Target, a DUF309 domain-containing protein: MYHKAYIQFLIHFHSDYDYFECHEVLEEHWKIKPRGEREQHWVGLIQIAVALYHHRRSNWNGAERMMRSALFILQNEKQHIEALGLEYSKLLLLLEERLYIIQNHDSYTTLFLPFADLNLEHQCIQLCKTEGLPWKETSSTPSEDIIHKHSRRNREDVINERDIQLQKRKQR

Starting minibinder, 79 residues: GEDEEDFVFNNPEIIEAFDDFLETKDIEKFKKKFTNPDEIKKIILSDKDFKVNPDDLDKVAKQVIELLKFFFPGLDDEQ

Predicted starting complex, target first:
């Protein structure tokens, strides 16, 4: 059984290509554990999504550095990635190929994670079908709101929440 | 803003620090430099292309740190 946050990450990653939400849902999950106990494979997966977010926007410096960091993290995470139902060796190969594409400033194309557990992919397909979402469709472009989502969120809510967290840290 | 994002991903000192981290794997050196508002302010003030009103410097430095944490989630995993 897979965590709901991981399923939501997979759905966004393969259905609407909302890499900002991929980052948000996995970061929230990653932070459930106390500091010092948080697992790095979640950070590696987040950084894949963030790299693709930048690649699609032609932010070459950000895309390259995020992909290199994701590869650095994931090269020691075989057991965790396999426990997440992904084909580890193929994943690393796809990420290295994407890094080469980014370094050459070649155009963004979609990237699909390599499923080793086909029951996991089937579960994601069924959830997408229930919600009327496509799965691995490449015939349409995500909306401008999705592509630039970090700029179009309500920053007031995000800033206020982070300010509260900063104040709590200072009072410790 | 997009101006802060452009600064974070195009500022030579920030780029060099990312490259140093990727070569040395020293996350603590990177965290110490890029979660400290005073260090970020120094980088902002030295940048010829990123113009910040002095009255906004503290606010912009905090925004830059939040962008760095957004793009590098490992920066939040403090001891």
């Amino acid at each position: 059984m897979y965590h709901k946050a991981y399923i939501q990450f997979l759905i966004h990653f393969h259905s609407d290509y909302d890499y900002f939400e991929c980052h948000e849902v996995l970061e929230e999950h990653w932070k459930i554990k106390p500091r010092g106990e948080r697992e790095q494979h979640w950070v590696g997966l987040i950084q894949i999504a963030v790299a693709l977010y930048h690649h699609r926007r032609s932010n070459w410096n950000g895309a390259e550095r995020m992909m290199r960091s994701a590869l650095f993290i994931l090269q020691n995470e075989k057991q965790h990635i396999e426990a997440l139902g992904l084909e580890y060796s193929k994943l690393l190969l796809l990420l290295e190929e994407r890094l080469y594409i980014i370094q050459n400033h070649d155009s963004y194309t979609t990237l699909f994670l390599p499923f080793a557990d086909l029951n996991l992919e089937h579960q994601c397909i069924q959830l997408c079908k229930t919600e009327g979402l496509p799965w691995k469709e490449t015939s349409s472009t995500p909306s401008e709101d999705i592509i630039h989502k970090h700029s179009r969120r309500n920053r007031e809510d995000v800033i206020n929440e982070r300010d509260i967290q900063l104040q709590k840290r200072k009072q410790r | 803003g997009e101006d802060e994002e452009d600064f974070v991903f195009n500022n030579p000192e920030i780029i060099e620090a990312f490259d140093d981290f990727l070569e040395t794997k020293d996350i603590e050196k990177f965290k110490k430099k890029f979660t400290n508002p005073d260090e970020i302010k120094k980088i902002i003030l030295s940048d010829k292309d990123f113009k910040v009103n002095p009255d906004d410097l503290d606010k912009v430095a905090k925004q830059v740190i939040e962008l760095l944490k957004f793009f590098f989630p490992g920066l939040d995993d403090e001891q």

The site is mostly helical. The target offers a largely nonpolar surface around F20, V50, H54 and M66, basic side chains at R57, R65 and R68, and a loop carrying R35 and R38. The binder meets it with helices 1, 2 and 5 and its C-terminal tail.

Every structure and binding outcome here is computed, not measured. Each design is compared with its parent, the best design so far.

## Design 1: E4I+G74E

Binder E4, in helix 1, has no stable target contact, and G74, in the tail, grazes target W30 and V43. Against the target, the E4I+G74E form is predicted to perform on a par with the parent. I4 finds no partner and E74 only brushes target Q40, which may explain the indifference. Neither replacement is kept.

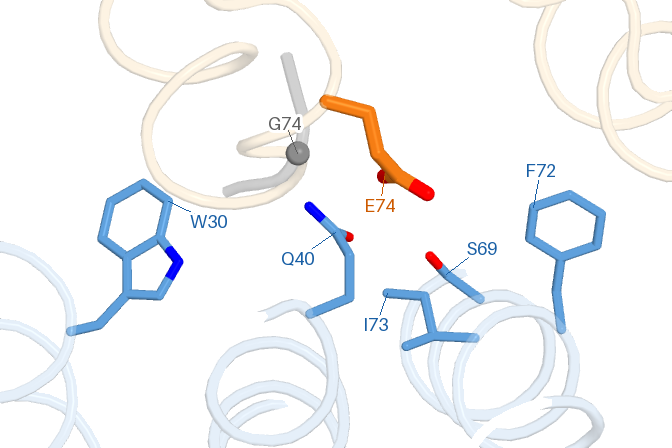
G74E near target W30, Q40 and I73, with the old residue gray, the new side chain orange and target residues blue. The close-ups each come from a single predicted structure, whose polar contacts are dashed; some don't hold up in repeat predictions, and the text doesn't count them.

## Design 2: N10E

Binder N10, in helix 1, hydrogen-bonds to target N61. As I read the prediction, N10E is a non-event for binding. E10 barely reaches N61, so that hydrogen bond seems dispensable. Binder F9 now packs against N61, while binder D19 loses its salt bridge to target R65. The parent stays.

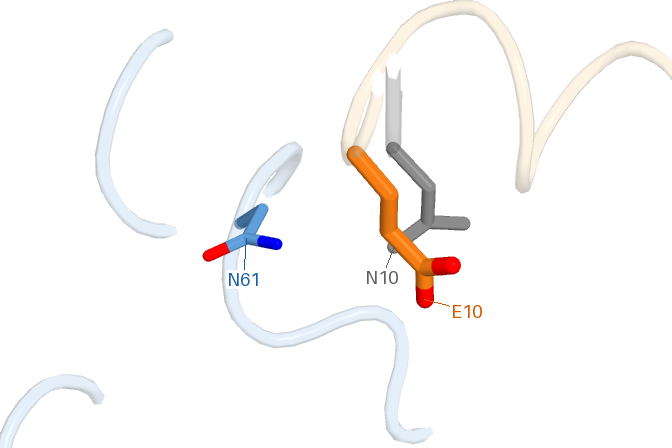
N10E beside target N61.

## Design 3: G1S+E2D+K25G+E78V

Binder G1 has no lasting contact, E2 in helix 1 skims target S151, loop residue K25 rests on target F72, and E78 in the tail grazes target R35. The predicted effect of the four replacements on binding is positive, and this becomes the parent. S1, D2 and V78 behave much like their predecessors, while G25 hardly meets target F72. These contacts do not explain the gain, and no single replacement can be credited.

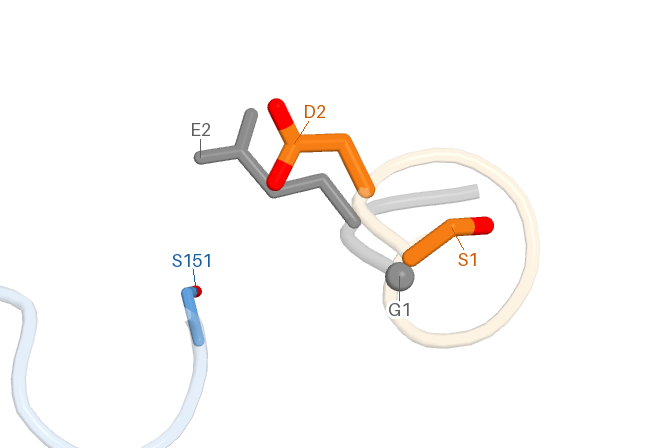
G1S+E2D with target S151.

## Design 4: N10V

Binder N10 still hydrogen-bonds to target N61. The N10V variant is predicted to engage the target far less strongly than the parent does, and is dropped. No reliable pose emerges. Since glutamate is tolerated without the hydrogen bond, the trouble may be valine itself, which is nonpolar and has a β-branched shape that helices accommodate poorly.

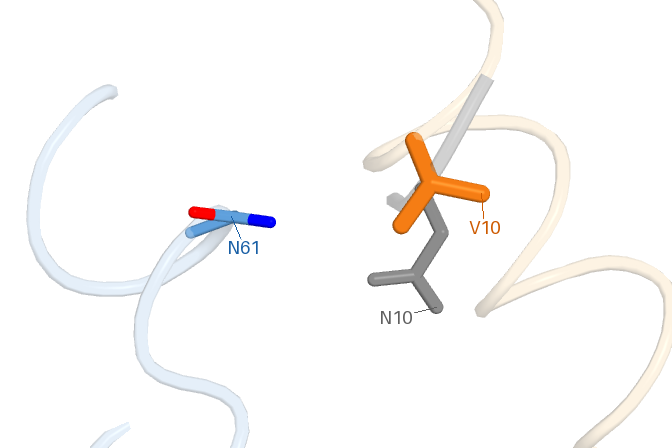
N10V beside target N61.

## Design 5: F70W+G74E

Binder F70, in helix 5, lies against target F20, H23, Y53 and H150, and G74 brushes target W30. Swapped into the parent, F70W+G74E boosts predicted binding, and both replacements carry forward.

The pose shifts. W70 packs against target F20, H23 and V50 and hydrogen-bonds to H23 and E24, while E74 makes only glancing contacts. The backbone of binder F71 gains a hydrogen bond to target Q47. Tryptophan offers a broad ring with an NH donor, which plausibly suits this partly polar patch. It is the likelier contributor, given G74E's neutral showing in design 1, but it is not tested alone.

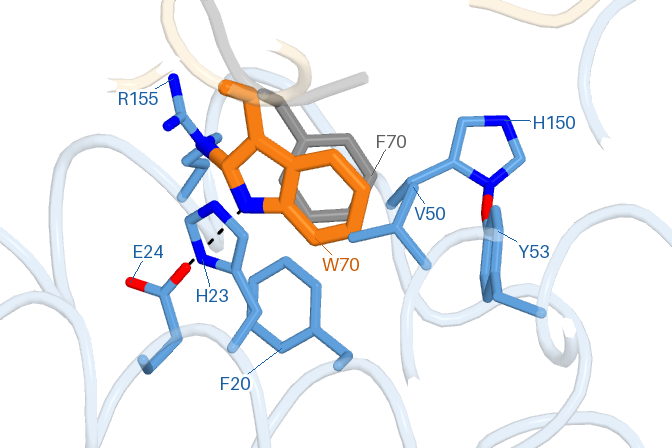
F70W among target F20, H23, E24, V50, Y53 and H150.

## Design 6: N10H+D19S+P73Y+V78H

Binder N10 hydrogen-bonds to target N61, and D19, in helix 2, pairs with target R65 and R68. In the tail, P73 sits on target W30 and V43, and V78 grazes target R35. On evaluation, this binder is expected to bind far more weakly than the parent. It has no trustworthy pose and is discarded. Losing the salt bridges or proline's rigidity could be responsible, but the causes cannot be separated.

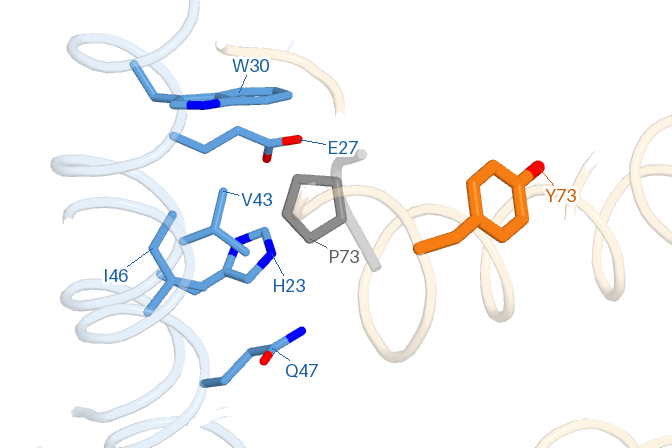
P73Y laid onto the parent's pose, near target W30, V43 and I46.

## Design 7: F9L+L22D+G25W+D77W

Binder F9, in helix 1, packs against target H54, N61 and G62, and L22, in helix 2, against target R65, R68 and S69. Binder G25 skims target F72, while D77 lies on target W30 and R38 and hydrogen-bonds to the G36 backbone. Against the target, this form performs far worse than the parent in the prediction. It cannot be placed with confidence, perhaps because several contact patches change at once. The parent stays.

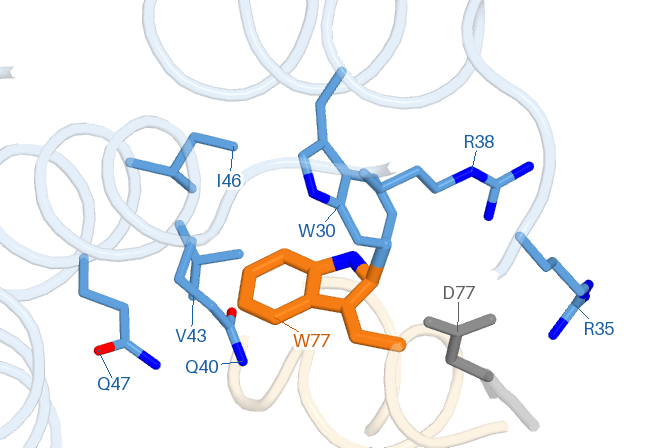
D77W near target W30, R35, R38 and Q40.

## Design 8: E5D+E66M

Binder E5, in helix 1, forms a salt bridge with target R57 and hydrogen bonds with N59 and H150. Binder E66, in helix 5, has no regular partner. The way I see it, E5D+E66M is a loss for predicted binding, and it is not kept. The pose shifts, and D5 trades those interactions for a hydrogen bond to target S151. M66 stays uninvolved, so aspartate's shorter reach is the likelier cause.

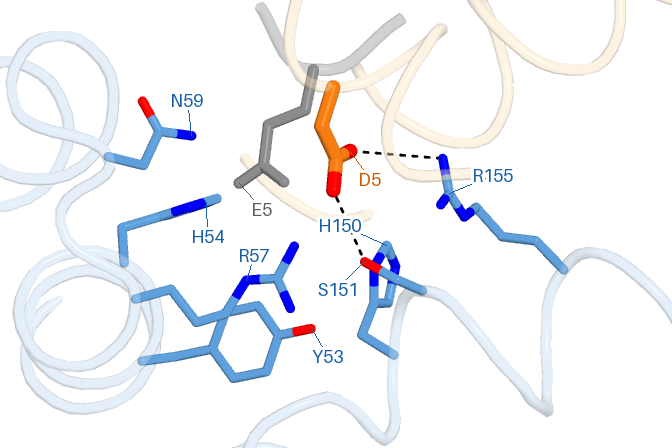
E5D with target R57, N59, H150 and S151.

## Design 9: E66K

This replacement reverses the charge at binder E66, which has no stable target contact. The computed effect of E66K on binding is neutral. K66 finds no partner either, suggesting that charge matters little here. The parent retains E66.

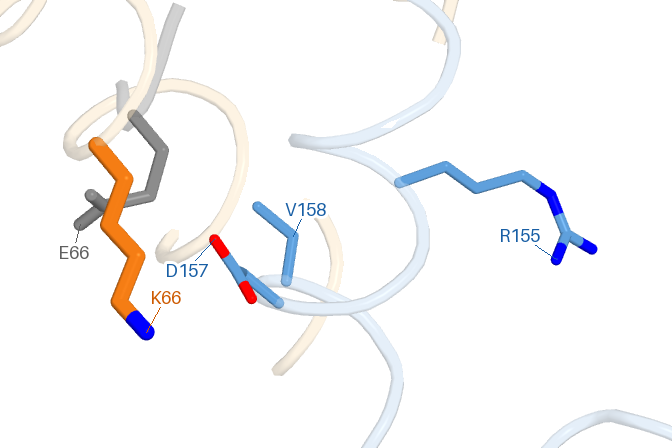
E66K with target R155, D157 and V158.

## Design 10: D2T+Q63A+E66Q+F72Y

In the parent, binder D2 forms a salt bridge with target R57, Q63 and E66 in helix 5 lack lasting contacts, and F72 in the tail rests on target M66. The variant is predicted to engage the target less strongly than the parent does, and is set aside. T2 only brushes target R57, A63 grazes target V158, Q66 remains free and Y72 still meets target M66. The lost salt bridge is a plausible cause, though the added tyrosine hydroxyl may also cost something.

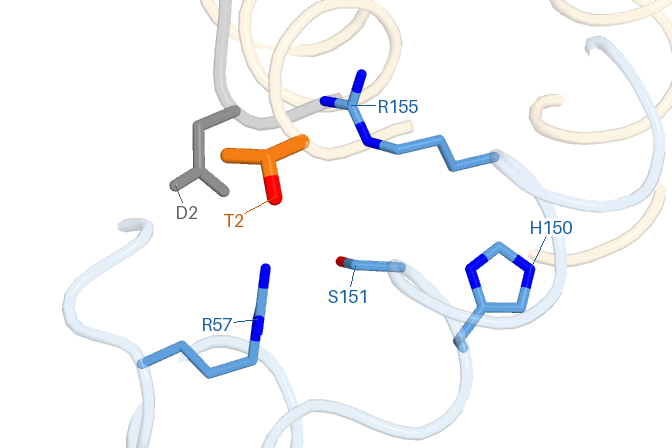
D2T near target R57, S151 and R155.

## Design 11: F9Q+F72E

Binder F9 covers target H54, N61 and G62, and binder F72 contacts target M66. Swapped into the parent, F9Q+F72E severely impairs modelled binding, so neither is adopted. Q9 lies against target N59 and G62, no longer packing with H54. E72 stays on target M66 and hydrogen-bonds to Q47, while binder D19 loses its bridge to target R65. New polar contacts apparently cannot make up for removing both aromatic rings.

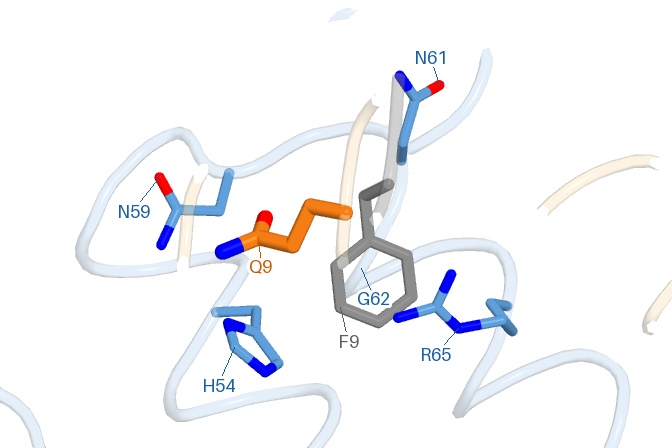
F9Q among target H54, N59, N61 and G62.

## Design 12: D19H+D76F

Binder D19 pairs with target R65 and R68, and D76, in the tail, makes a backbone hydrogen bond with target R35. Once evaluated, D19H+D76F is predicted to bind far more weakly than the parent. It yields no dependable pose and is dropped. Both replacements remove an acid beside basic target residues, so poorer charge matching is a reasonable guess.

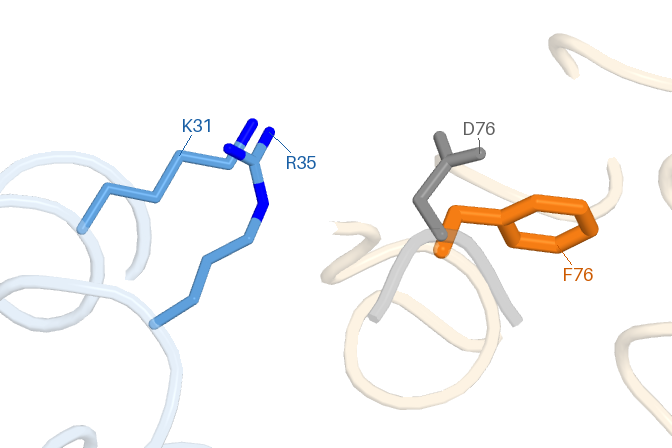
D76F beside target K31 and R35.

## Design 13: F18H

Binder F18, in helix 2, leans on target R65. Against the target, the F18H form is predicted to perform far better than the parent, and takes its place. H18 keeps the packing and adds a hydrogen bond to R65. Binder F9 gains packing with target R65 and M66, and binder F21 with target F72, although F9's backbone bond to target N61 and L22's contact with target S69 are lost. Histidine probably suits this spot because its ring can both lie against arginine and accept a hydrogen bond from it.

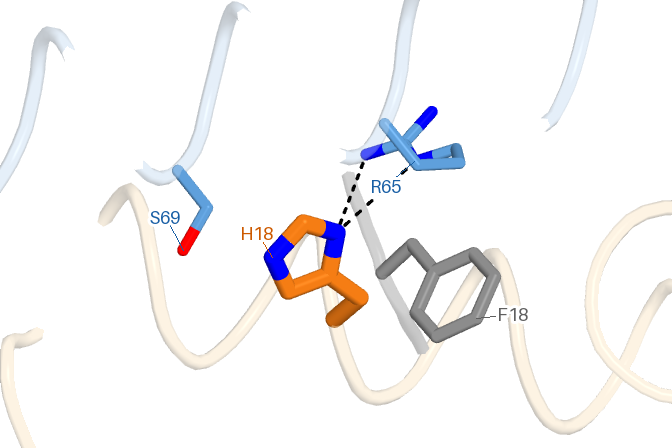
F18H with target R65 and S69.

## Design 14: K59E

Binder K59, in helix 5, makes no persistent target contact. As I see it, K59E is a non-event for computed binding. E59 is equally unengaged, which probably explains why the charge reversal is tolerated. The parent stays.

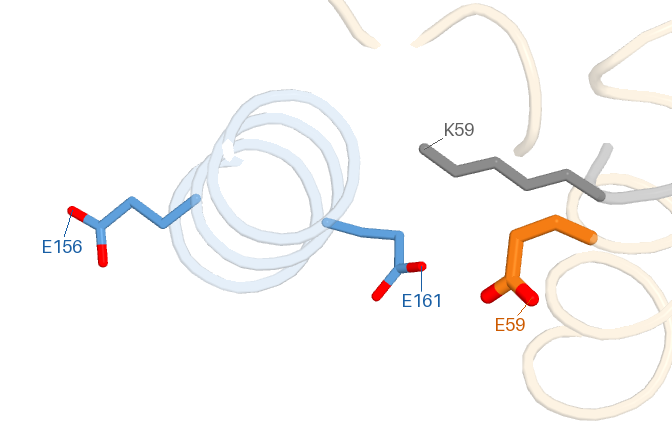
K59E with target E156 and E161.

## Design 15: F21Y+G25K

Binder F21, in helix 2, packs against target F72, which binder G25 only skims. The predicted effect of F21Y+G25K on binding is neutral, and the pair is not kept. Both Y21 and K25 rest on target F72, so extra contact with this ring seems to add little.

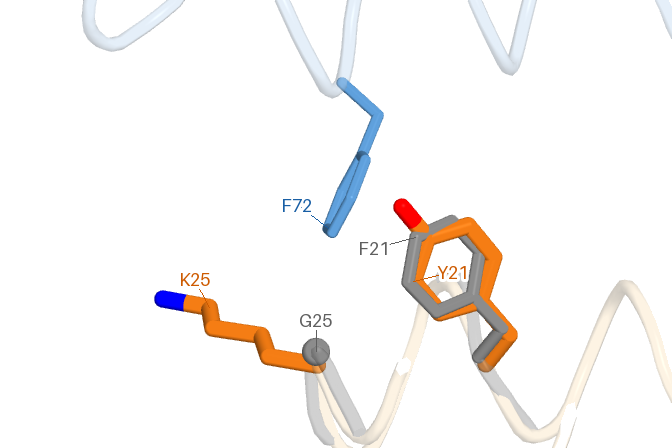
F21Y+G25K around target F72.

## Design 16: D19W

Binder D19 holds a salt bridge with target R65. The D19W variant is predicted to engage the target far less strongly than the parent does, and is discarded. W19 lies along target R65 and R68 but cannot balance their charge, and the binder's tail loses contacts with target R38 and Q40. Packing appears to be a poor substitute for an acid here.

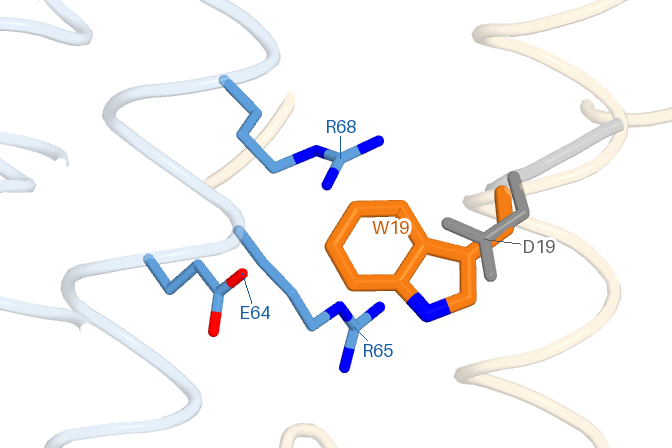
D19W near target E64, R65 and R68.

## The best design and what the target favors

Design 13 is the best overall: SDDEEDFVFNNPEIIEAHDDFLETGDIEKFKKKFTNPDEIKKIILSDKDFKVNPDDLDKVAKQVIELLKWFFPELDDVQ

It carries G1S+E2D+F18H+K25G+F70W+G74E+E78V. Its predicted binding is far better than that of the starting design, and its interface is modelled with confidence.

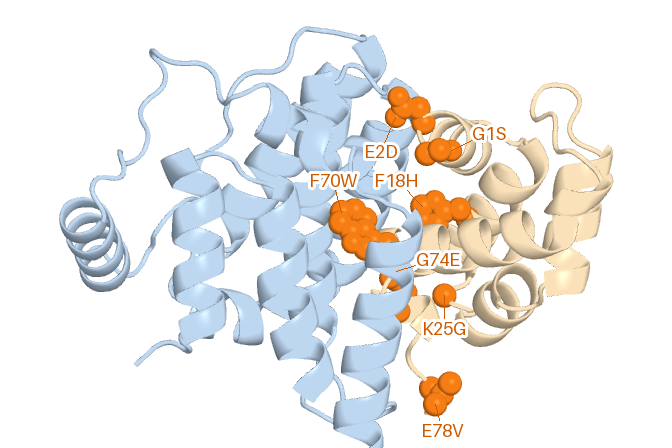
The whole final complex, with the target pale blue, the binder pale orange and side chains that differ from the start as orange spheres.

The predictions favor an aromatic center, with binder F9, F71 and F72 over the target surface formed by V50, H54 and M66. Beside it, they favor rings that also hydrogen-bond: H18 against target R65, the one gain traced to a single replacement, and probably W70 against target H23 and E24.

Around that center, they favor acids facing the target's basic residues. Binder D19 pairs with target R65, D2 with target R57, and D76 with target K31 and R35, while binder P73 and D77 hold the tail against target W30. Binder position 5 seems to prefer the reach of glutamate.

The clearest replacements to avoid are valine at binder position 10, where polar N and E both serve, and tryptophan at 19. Combinations that strip out central aromatics or interface acids also fare poorly in the predictions. Binder positions 59 and 66 tolerate charge reversal but gain nothing from it.